Editing an antibody Fv against an Actinomycetes DUF4258 protein

This site on the DUF4258 domain-containing protein from Actinomycetes sets unlike surfaces side by side: a helix with basic side chains, loops rich in aspartate, and strands bearing small hydrophobic residues. An antibody has to accommodate both signs of charge while making up for the water it strips from them. All structures here are computed, so every effect on binding is a prediction and none is a measurement.

Target sequence: MRIRVTRSARKYRIGNGHIIAALVSADAPIIDGDARTYVGVDDRGVALEIVVVPDDRRPGGWAVIHAMPTSYRIRSVGGEHREG

Starting Fv: VH: EVQLVESGPGLVKPSETLSLTCTVSRFSISDYSLTWIRQPPGKGLEWIGGIRPSGRTYYSSWAKSRVTISVDTSKNQFSLKLSSVTAADTAVYYCARGGEDGYSEDYKFDLWGQGTLVTVSS VL: DIQMTQSPSSLSASVGDRVTITCQSIKSLRHNLVGWYQQKPGKAPKLLIYEADTLQSGVPSRFSGSGSGTDFTLTISSLQPEDFATYYCAGYDLSSSVVTFGQGTKVEIK

Predicted structure:
Amino acid sequence: MRIRVTRSARKYRIGNGHIIAALVSADAPIIDGDARTYVGVDDRGVALEIVVVPDDRRPGGWAVIHAMPTSYRIRSVGGEHREG
Amino acid sequence: EVQLVESGPGLVKPSETLSLTCTVSRFSISDYSLTWIRQPPGKGLEWIGGIRPSGRTYYSSWAKSRVTISVDTSKNQFSLKLSSVTAADTAVYYCARGGEDGYSEDYKFDLWGQGTLVTVSS
Amino acid sequence: DIQMTQSPSSLSASVGDRVTITCQSIKSLRHNLVGWYQQKPGKAPKLLIYEADTLQSGVPSRFSGSGSGTDFTLTISSLQPEDFATYYCAGYDLSSSVVTFGQGTKVEIK
């Protein structure tokens, strides 16, 4: 899998090596159109949510558009919420 | 300095094809998703569709059967053709640039042309 | 295509007021790919917020965005005279590659 990490994937400042490690360890992705969502544990033991799409710049490659620790998923504080 | 400029006929007859060109300066159209958006007078924004650096086009559901978006990289231009126009197609037409990272920034329109009014009238 | 419903359709407020505009997607936008745009009469729209809560460069810090899933909010913490405009959200559905604008919210300054 040839992978490019995009600017949007850097929002949570996860290093490229950690992203790759989590992708290698991840189970089957959730597929949504061209997008693939992986959850995997990186080389530090941190669970990451990673989204990839086909790379516009490199045919046959993939672009990471989102990489976030799963612990960062927080419920809305400004409104009503329900148990997840 | 204006970086995107829409051009084309301001008046189009019903049933004909509306044809617009966006001329781009100061950046390469090969590096960004490129988009057409319209706004009927006094109404809201309506996304038409765009083209990614890969050449793949994507359209709103209403546009799929009527719209062709294409690029001419040698002139740094991209274009819109909208077939079989009616009065409902009267609008200000904008070209816009999406982000440089494709999919995740296809909605991030950080540069816009000034817009050009196209009127569909007999 | 996804549907984006903005509310209110218009509002009037005084300088210094906190203004909140909401946008609701019929479908959950898993990666919060929502932008907010300001448009003044006779002008092209200007990007304010992207990815639900990220402030575009050069935009005043009184603008902020929030939300996830189906519910997204633009907030102006202290309304200024230059903030008289119409505001639009734009939602992006990765599965269909479709962008949809909300209907717009006109903000009038008293």

Numbering runs sequentially along each chain, without an antibody numbering scheme. Antibody residues are marked heavy-chain or light-chain, and unmarked residues belong to the target. Each trial is built on the reference, the best design so far, which at first is the starting Fv.

Trial 1 is light-chain D53R, in CDR-L2, where the aspartate forms a salt bridge with K11 on the target helix. The variant is predicted to bind worse and is dropped. It has no reliable pose, but a likely reason is that arginine removes the acidic partner of K11 and offers a like charge instead.

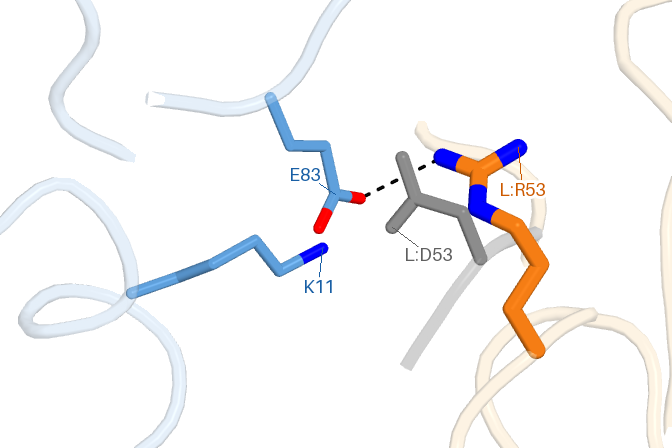
Light-chain D53R with target K11 and E83, showing the old side chain in gray, the new one in orange and target residues in blue. Each close-up shows one of several predicted models, with close polar atoms joined by dashes; only those that persist from model to model count as bonds in the text.

Trial 2 replaces the same partner of K11 with a small neutral residue, light-chain D53S. This comes out behind in the prediction, and the aspartate stays. The pose is again uncertain. Since serine adds neither bulk nor positive charge, loss of the acid is the simplest explanation for both results.

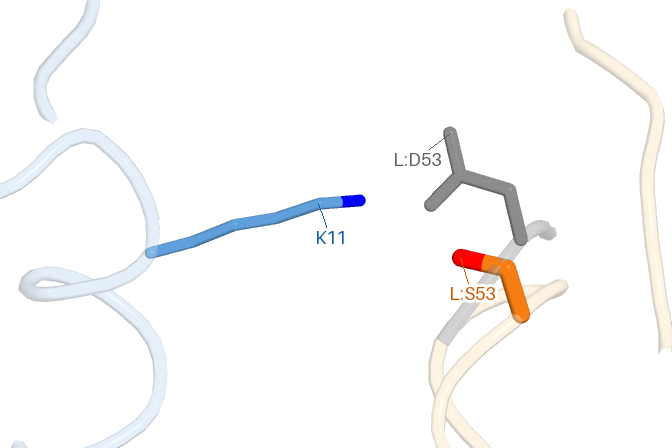
Light-chain D53S with target K11.

Trial 3 combines heavy-chain E100P + Y103P with light-chain H31F. In CDR-H3, the glutamate pairs with R7 and makes a backbone hydrogen bond to R57, while the tyrosine hydrogen-bonds to D34 and rests against V53 and P54. The CDR-L1 histidine lies on V51. The set is expected to reduce affinity greatly and is discarded. No dependable pose emerges. The prolines remove polar groups and may distort CDR-H3, though no single edit can be blamed.

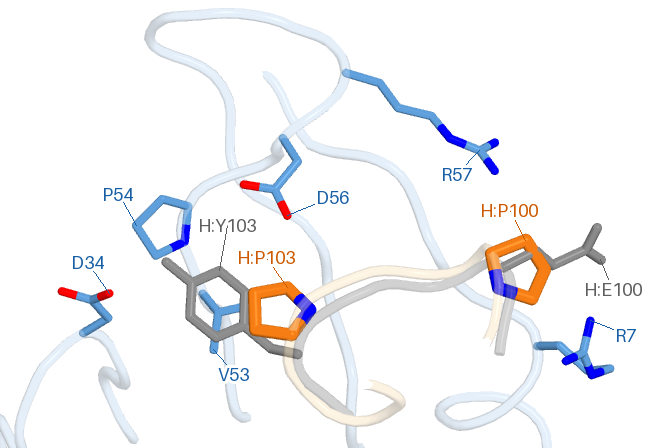
Heavy-chain E100P + Y103P with target R7, D34, V53, P54, D56 and R57.

Trial 4 is heavy-chain R52N + E100D with light-chain T54E. The CDR-H2 arginine lies against D56, the glutamate engages R7 and R57, and the CDR-L2 threonine grazes K11. Predicted binding is about level, so the reference stands. The shorter aspartate keeps both the R7 salt bridge and the backbone bond to R57. The asparagine only brushes D56, and the new light-chain glutamate does the same at K11. Either acid seems able to serve R7, although opposing effects could be cancelling.

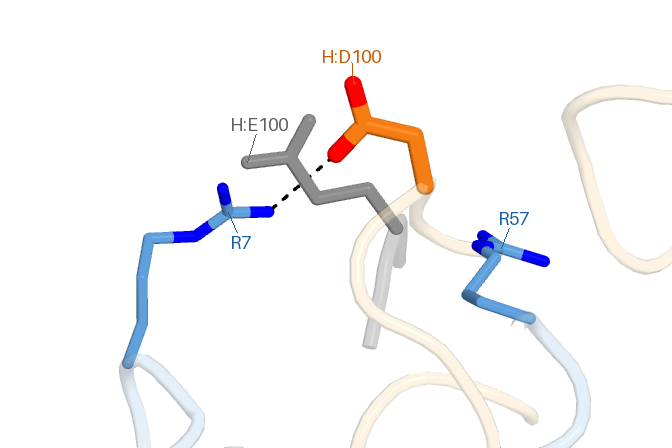
Heavy-chain E100D with target R7 and R57.

Trial 5 makes light-chain R30K in CDR-L1, where the arginine sits against D32 and forms a salt bridge with it. The variant is predicted to bind far worse, and arginine is retained. The complex cannot be placed with confidence, but positive charge alone appears insufficient. The longer reach and flat, multiply hydrogen-bonding guanidinium of arginine may be what matters.

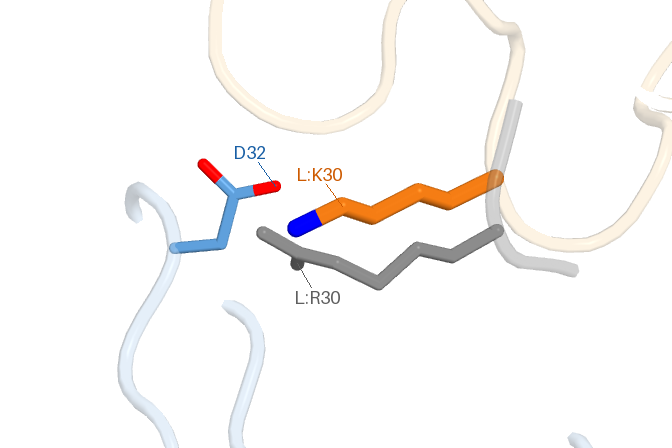
Light-chain R30K with target D32.

Trial 6 is heavy-chain E105W, at a CDR-H3 glutamate with no consistent target contact. The edit is expected to enhance affinity and enters the reference. Tryptophan lies against R7 and S8, so the gain plausibly comes from a broad ring covering helix surface that the glutamate leaves unused.

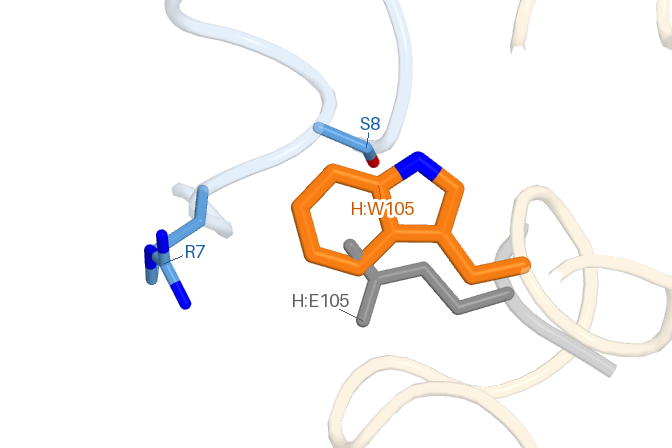
Heavy-chain E105W with target R7 and S8.

Trial 7 tests heavy-chain Y103R. In the current reference, the tyrosine hydrogen-bonds to D34 and contacts D34, V53 and P54. Arginine comes out ahead in the prediction and is carried forward. It forms a salt bridge with D34 and stays against V53, while light-chain R30 gains a backbone hydrogen bond to R73. A flexible polar side chain may suit this acidic edge better than an aromatic ring, with charge pairing helping in this pose.

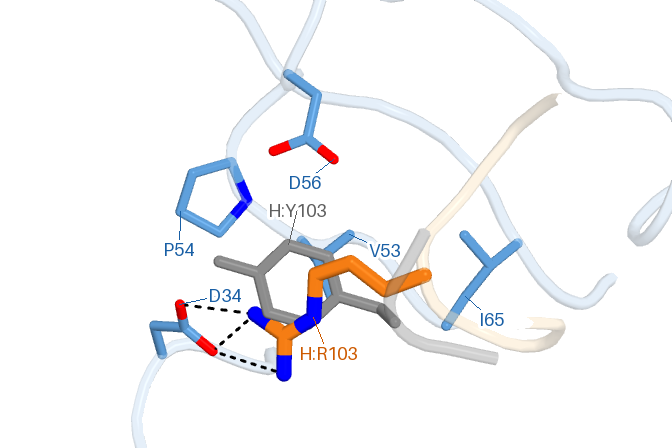
Heavy-chain Y103R with target D34, V53, P54, D56 and I65.

Trial 8 is light-chain H31L, replacing the histidine that rests on V51. This design is predicted to bind better and becomes the reference. Leucine keeps V51 and also reaches H66, although a hydrogen bond from heavy-chain S54 to D56 disappears. An aliphatic side chain probably fits this largely nonpolar strand surface better than a polar imidazole.

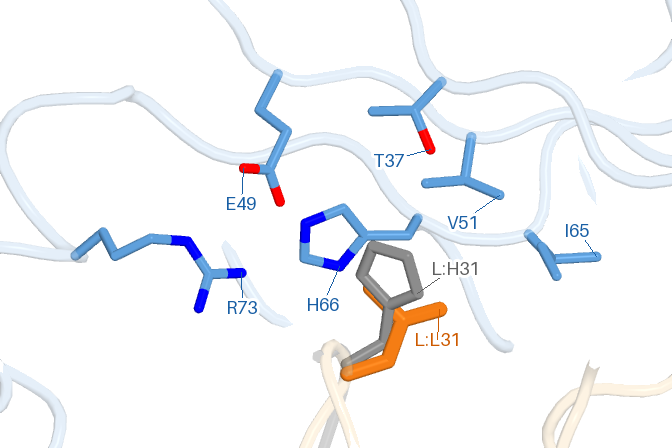
Light-chain H31L with target T37, E49, V51, I65, H66 and R73.

Trial 9 makes light-chain R30D. The arginine now pairs with D32, hydrogen-bonds to T37 and makes a backbone bond to R73. The variant falls far behind in the prediction and is set aside. The pose moves, and the aspartate retains only a glancing contact with R73. Repulsion from D32 may contribute, but lysine also fares badly here, which points to the loss of arginine's particular geometry.

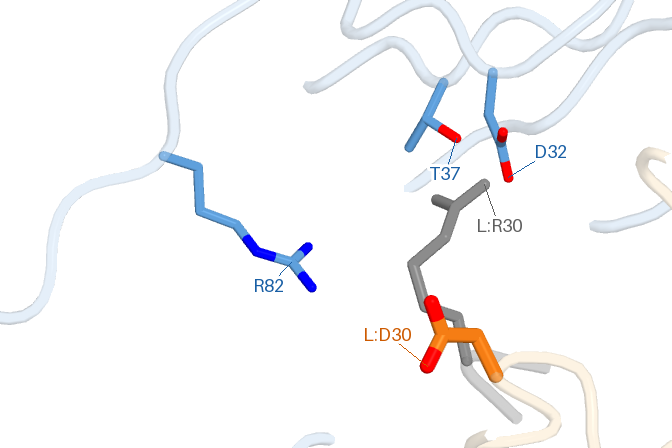
Light-chain R30D with target D32, T37 and R82.

Trial 10 joins heavy-chain R103N + D106P to light-chain D53E. The arginine pairs with D34 and touches V53, the CDR-H3 aspartate has no lasting target contact, and the light-chain aspartate pairs with K11. Together the edits are expected to enhance affinity, and all pass into the reference.

In a shifted pose, the asparagine hydrogen-bonds to R4 and to the backbone of P54 and D56, and fits against V53, D56 and A63. Heavy-chain P53 gains contact with D56. The new proline stays off the target, and the glutamate only skims K11. Lost are the salt bridge from heavy-chain D101 to R57 and the backbone bonds from light-chain R30 to R73 and light-chain E51 to K11. The asparagine's hydrogen bonds may outweigh these losses, and proline may stiffen the loop, but the contributions cannot be separated.

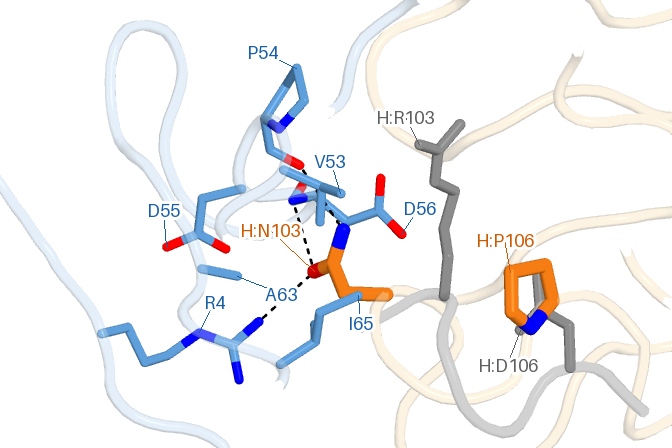
Heavy-chain R103N + D106P with target R4, V53, P54, D55, D56, A63 and I65.

Trial 11 is heavy-chain S33G + G99L with light-chain L33P. The CDR-H1 serine grazes D56, while the CDR-H3 glycine and CDR-L1 leucine make no persistent contact. The combination is predicted to bind better and takes over as the reference. None of the new residues steadily touches the target, so contacts do not explain the gain. An effect on loop shape is possible.

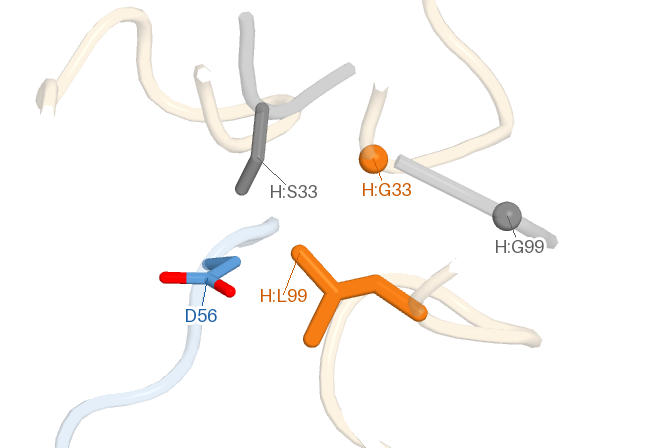
Heavy-chain S33G + G99L with target D56.

Trial 12 tests heavy-chain P53V, at the CDR-H2 proline that sits against D56. Expected affinity is essentially unchanged, and the reference keeps proline. Valine makes only faint contact with D56 and R57, suggesting that close packing here contributes little.

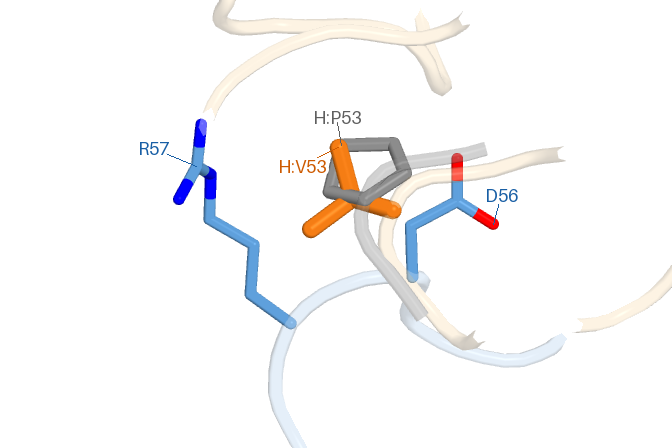
Heavy-chain P53V with target D56 and R57.

Trial 13 is heavy-chain R52M + D101N + G102H. The arginine now forms a salt bridge with D56 as well as lying against it. In CDR-H3, the aspartate makes backbone hydrogen bonds to R4 and R57, touches T6 and bonds to the backbone of R7, while the glycine brushes D56 and R57. The design comes out far behind in the prediction and is not kept.

As the pose shifts, methionine touches D56 without a charge pair, asparagine moves to D56 and R57, and histidine contacts and hydrogen-bonds to R7. Heavy-chain S54 picks up P59, but heavy-chain P53 loses its contact with D56 and heavy-chain N103 its hydrogen bonds to that residue. Either the removed charges or the bulk replacing glycine could be displacing the loop.

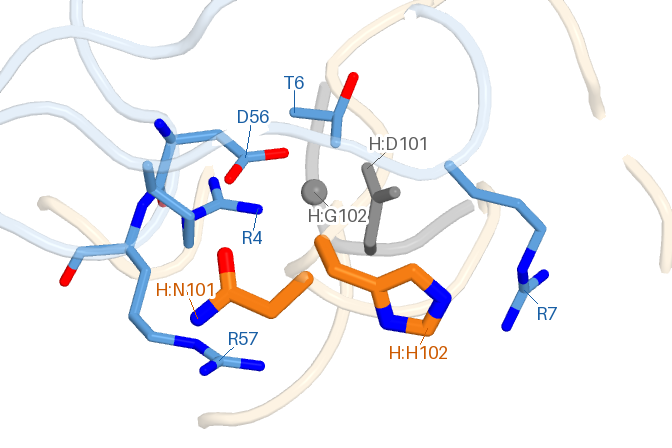
Heavy-chain D101N + G102H with target R4, T6, R7, D56 and R57.

Trial 14 makes heavy-chain P53K + S54G + D101R. Proline and serine both lie against D56, the serine adding a hydrogen bond between backbones, and the aspartate engages R4, T6, R7 and R57. These edits are expected to reduce affinity sharply, leaving the reference in place. There is no trustworthy pose to inspect. An arginine placed among target arginines is a plausible cause, though the CDR-H2 edits may share the cost.

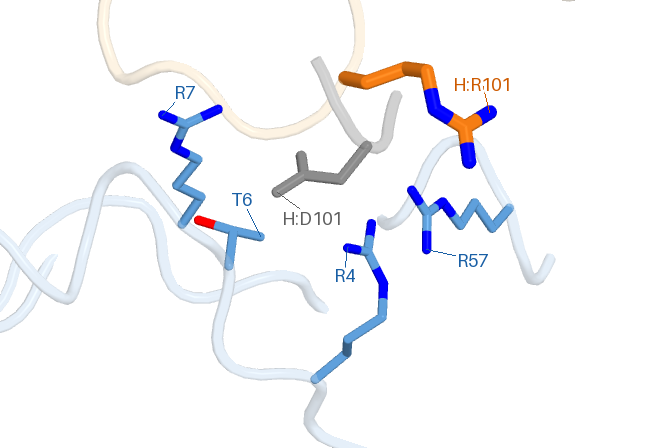
Heavy-chain D101R with target R4, T6, R7 and R57.

Trial 15 is heavy-chain E100D + D101N + S104G. The glutamate pairs with R7, and the aspartate holds the contacts just described. The serine sits against S8 and hydrogen-bonds to T6, S8 and the backbone of R7 and S8. This variant is predicted to bind far worse and is dropped.

In the altered pose, the new aspartate pairs with R57 but lies close to the like-charged D56. The asparagine moves to V53 and D56, and glycine scarcely reaches S8. Heavy-chain N103 loses its bonds to R4 and the backbone of P54 and D56, while light-chain L94 gains contact with I65. Because heavy-chain E100D is tolerated in trial 4, albeit in another background, suspicion falls on the other edits, which probably release the start of the helix.

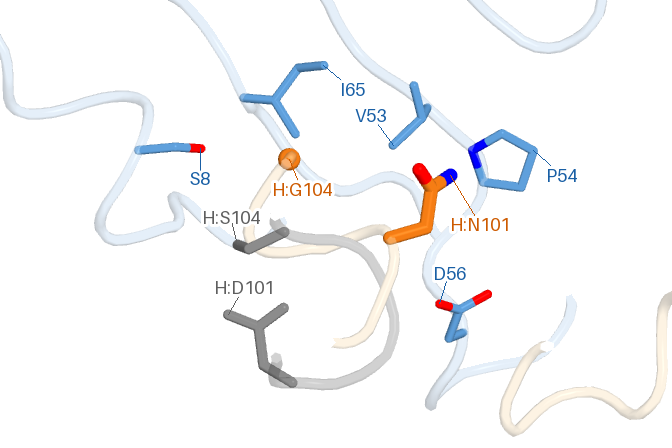
Heavy-chain D101N + S104G with target S8, V53, P54, D56 and I65, the old binder laid onto the new pose.

The best design is the reference from trial 11, which is predicted to bind far better than the starting Fv and has a confidently modeled interface. It carries heavy-chain S33G + G99L + Y103N + E105W + D106P and light-chain H31L + L33P + D53E.

Final Fv: VH: EVQLVESGPGLVKPSETLSLTCTVSRFSISDYGLTWIRQPPGKGLEWIGGIRPSGRTYYSSWAKSRVTISVDTSKNQFSLKLSSVTAADTAVYYCARGLEDGNSWPYKFDLWGQGTLVTVSS VL: DIQMTQSPSSLSASVGDRVTITCQSIKSLRLNPVGWYQQKPGKAPKLLIYEAETLQSGVPSRFSGSGSGTDFTLTISSLQPEDFATYYCAGYDLSSSVVTFGQGTKVEIK

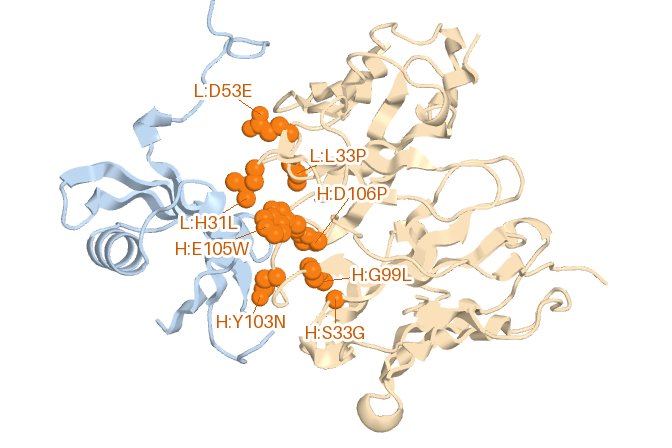
The whole final complex, with the target in pale blue, the binder in pale orange and side chains that differ from the start as orange spheres.

Around the target helix, the predictions favor acids and small hydrogen-bonding groups: heavy-chain E100 pairing with R7, heavy-chain D101 and S104 holding the stretch from T6 to S8, and an acid at light-chain position 53, where glutamate pairs with K11 in the final model. At the acidic loops, they favor arginine specifically at light-chain position 30, for D32 and T37. D56 is held by heavy-chain R52, S54 and N103, with the asparagine also reaching R4, though the evidence for these residues comes from combined edits. Single edits support added packing, from heavy-chain W105 over R7 and S8 and from light-chain L31, which ends up against V51, I65 and H66.

The predictions disfavor removing the acid opposite K11 and replacing light-chain R30, even with lysine. They also disfavor combinations that put prolines at heavy-chain positions 100 and 103, or that neutralize or reverse the charge of heavy-chain D101.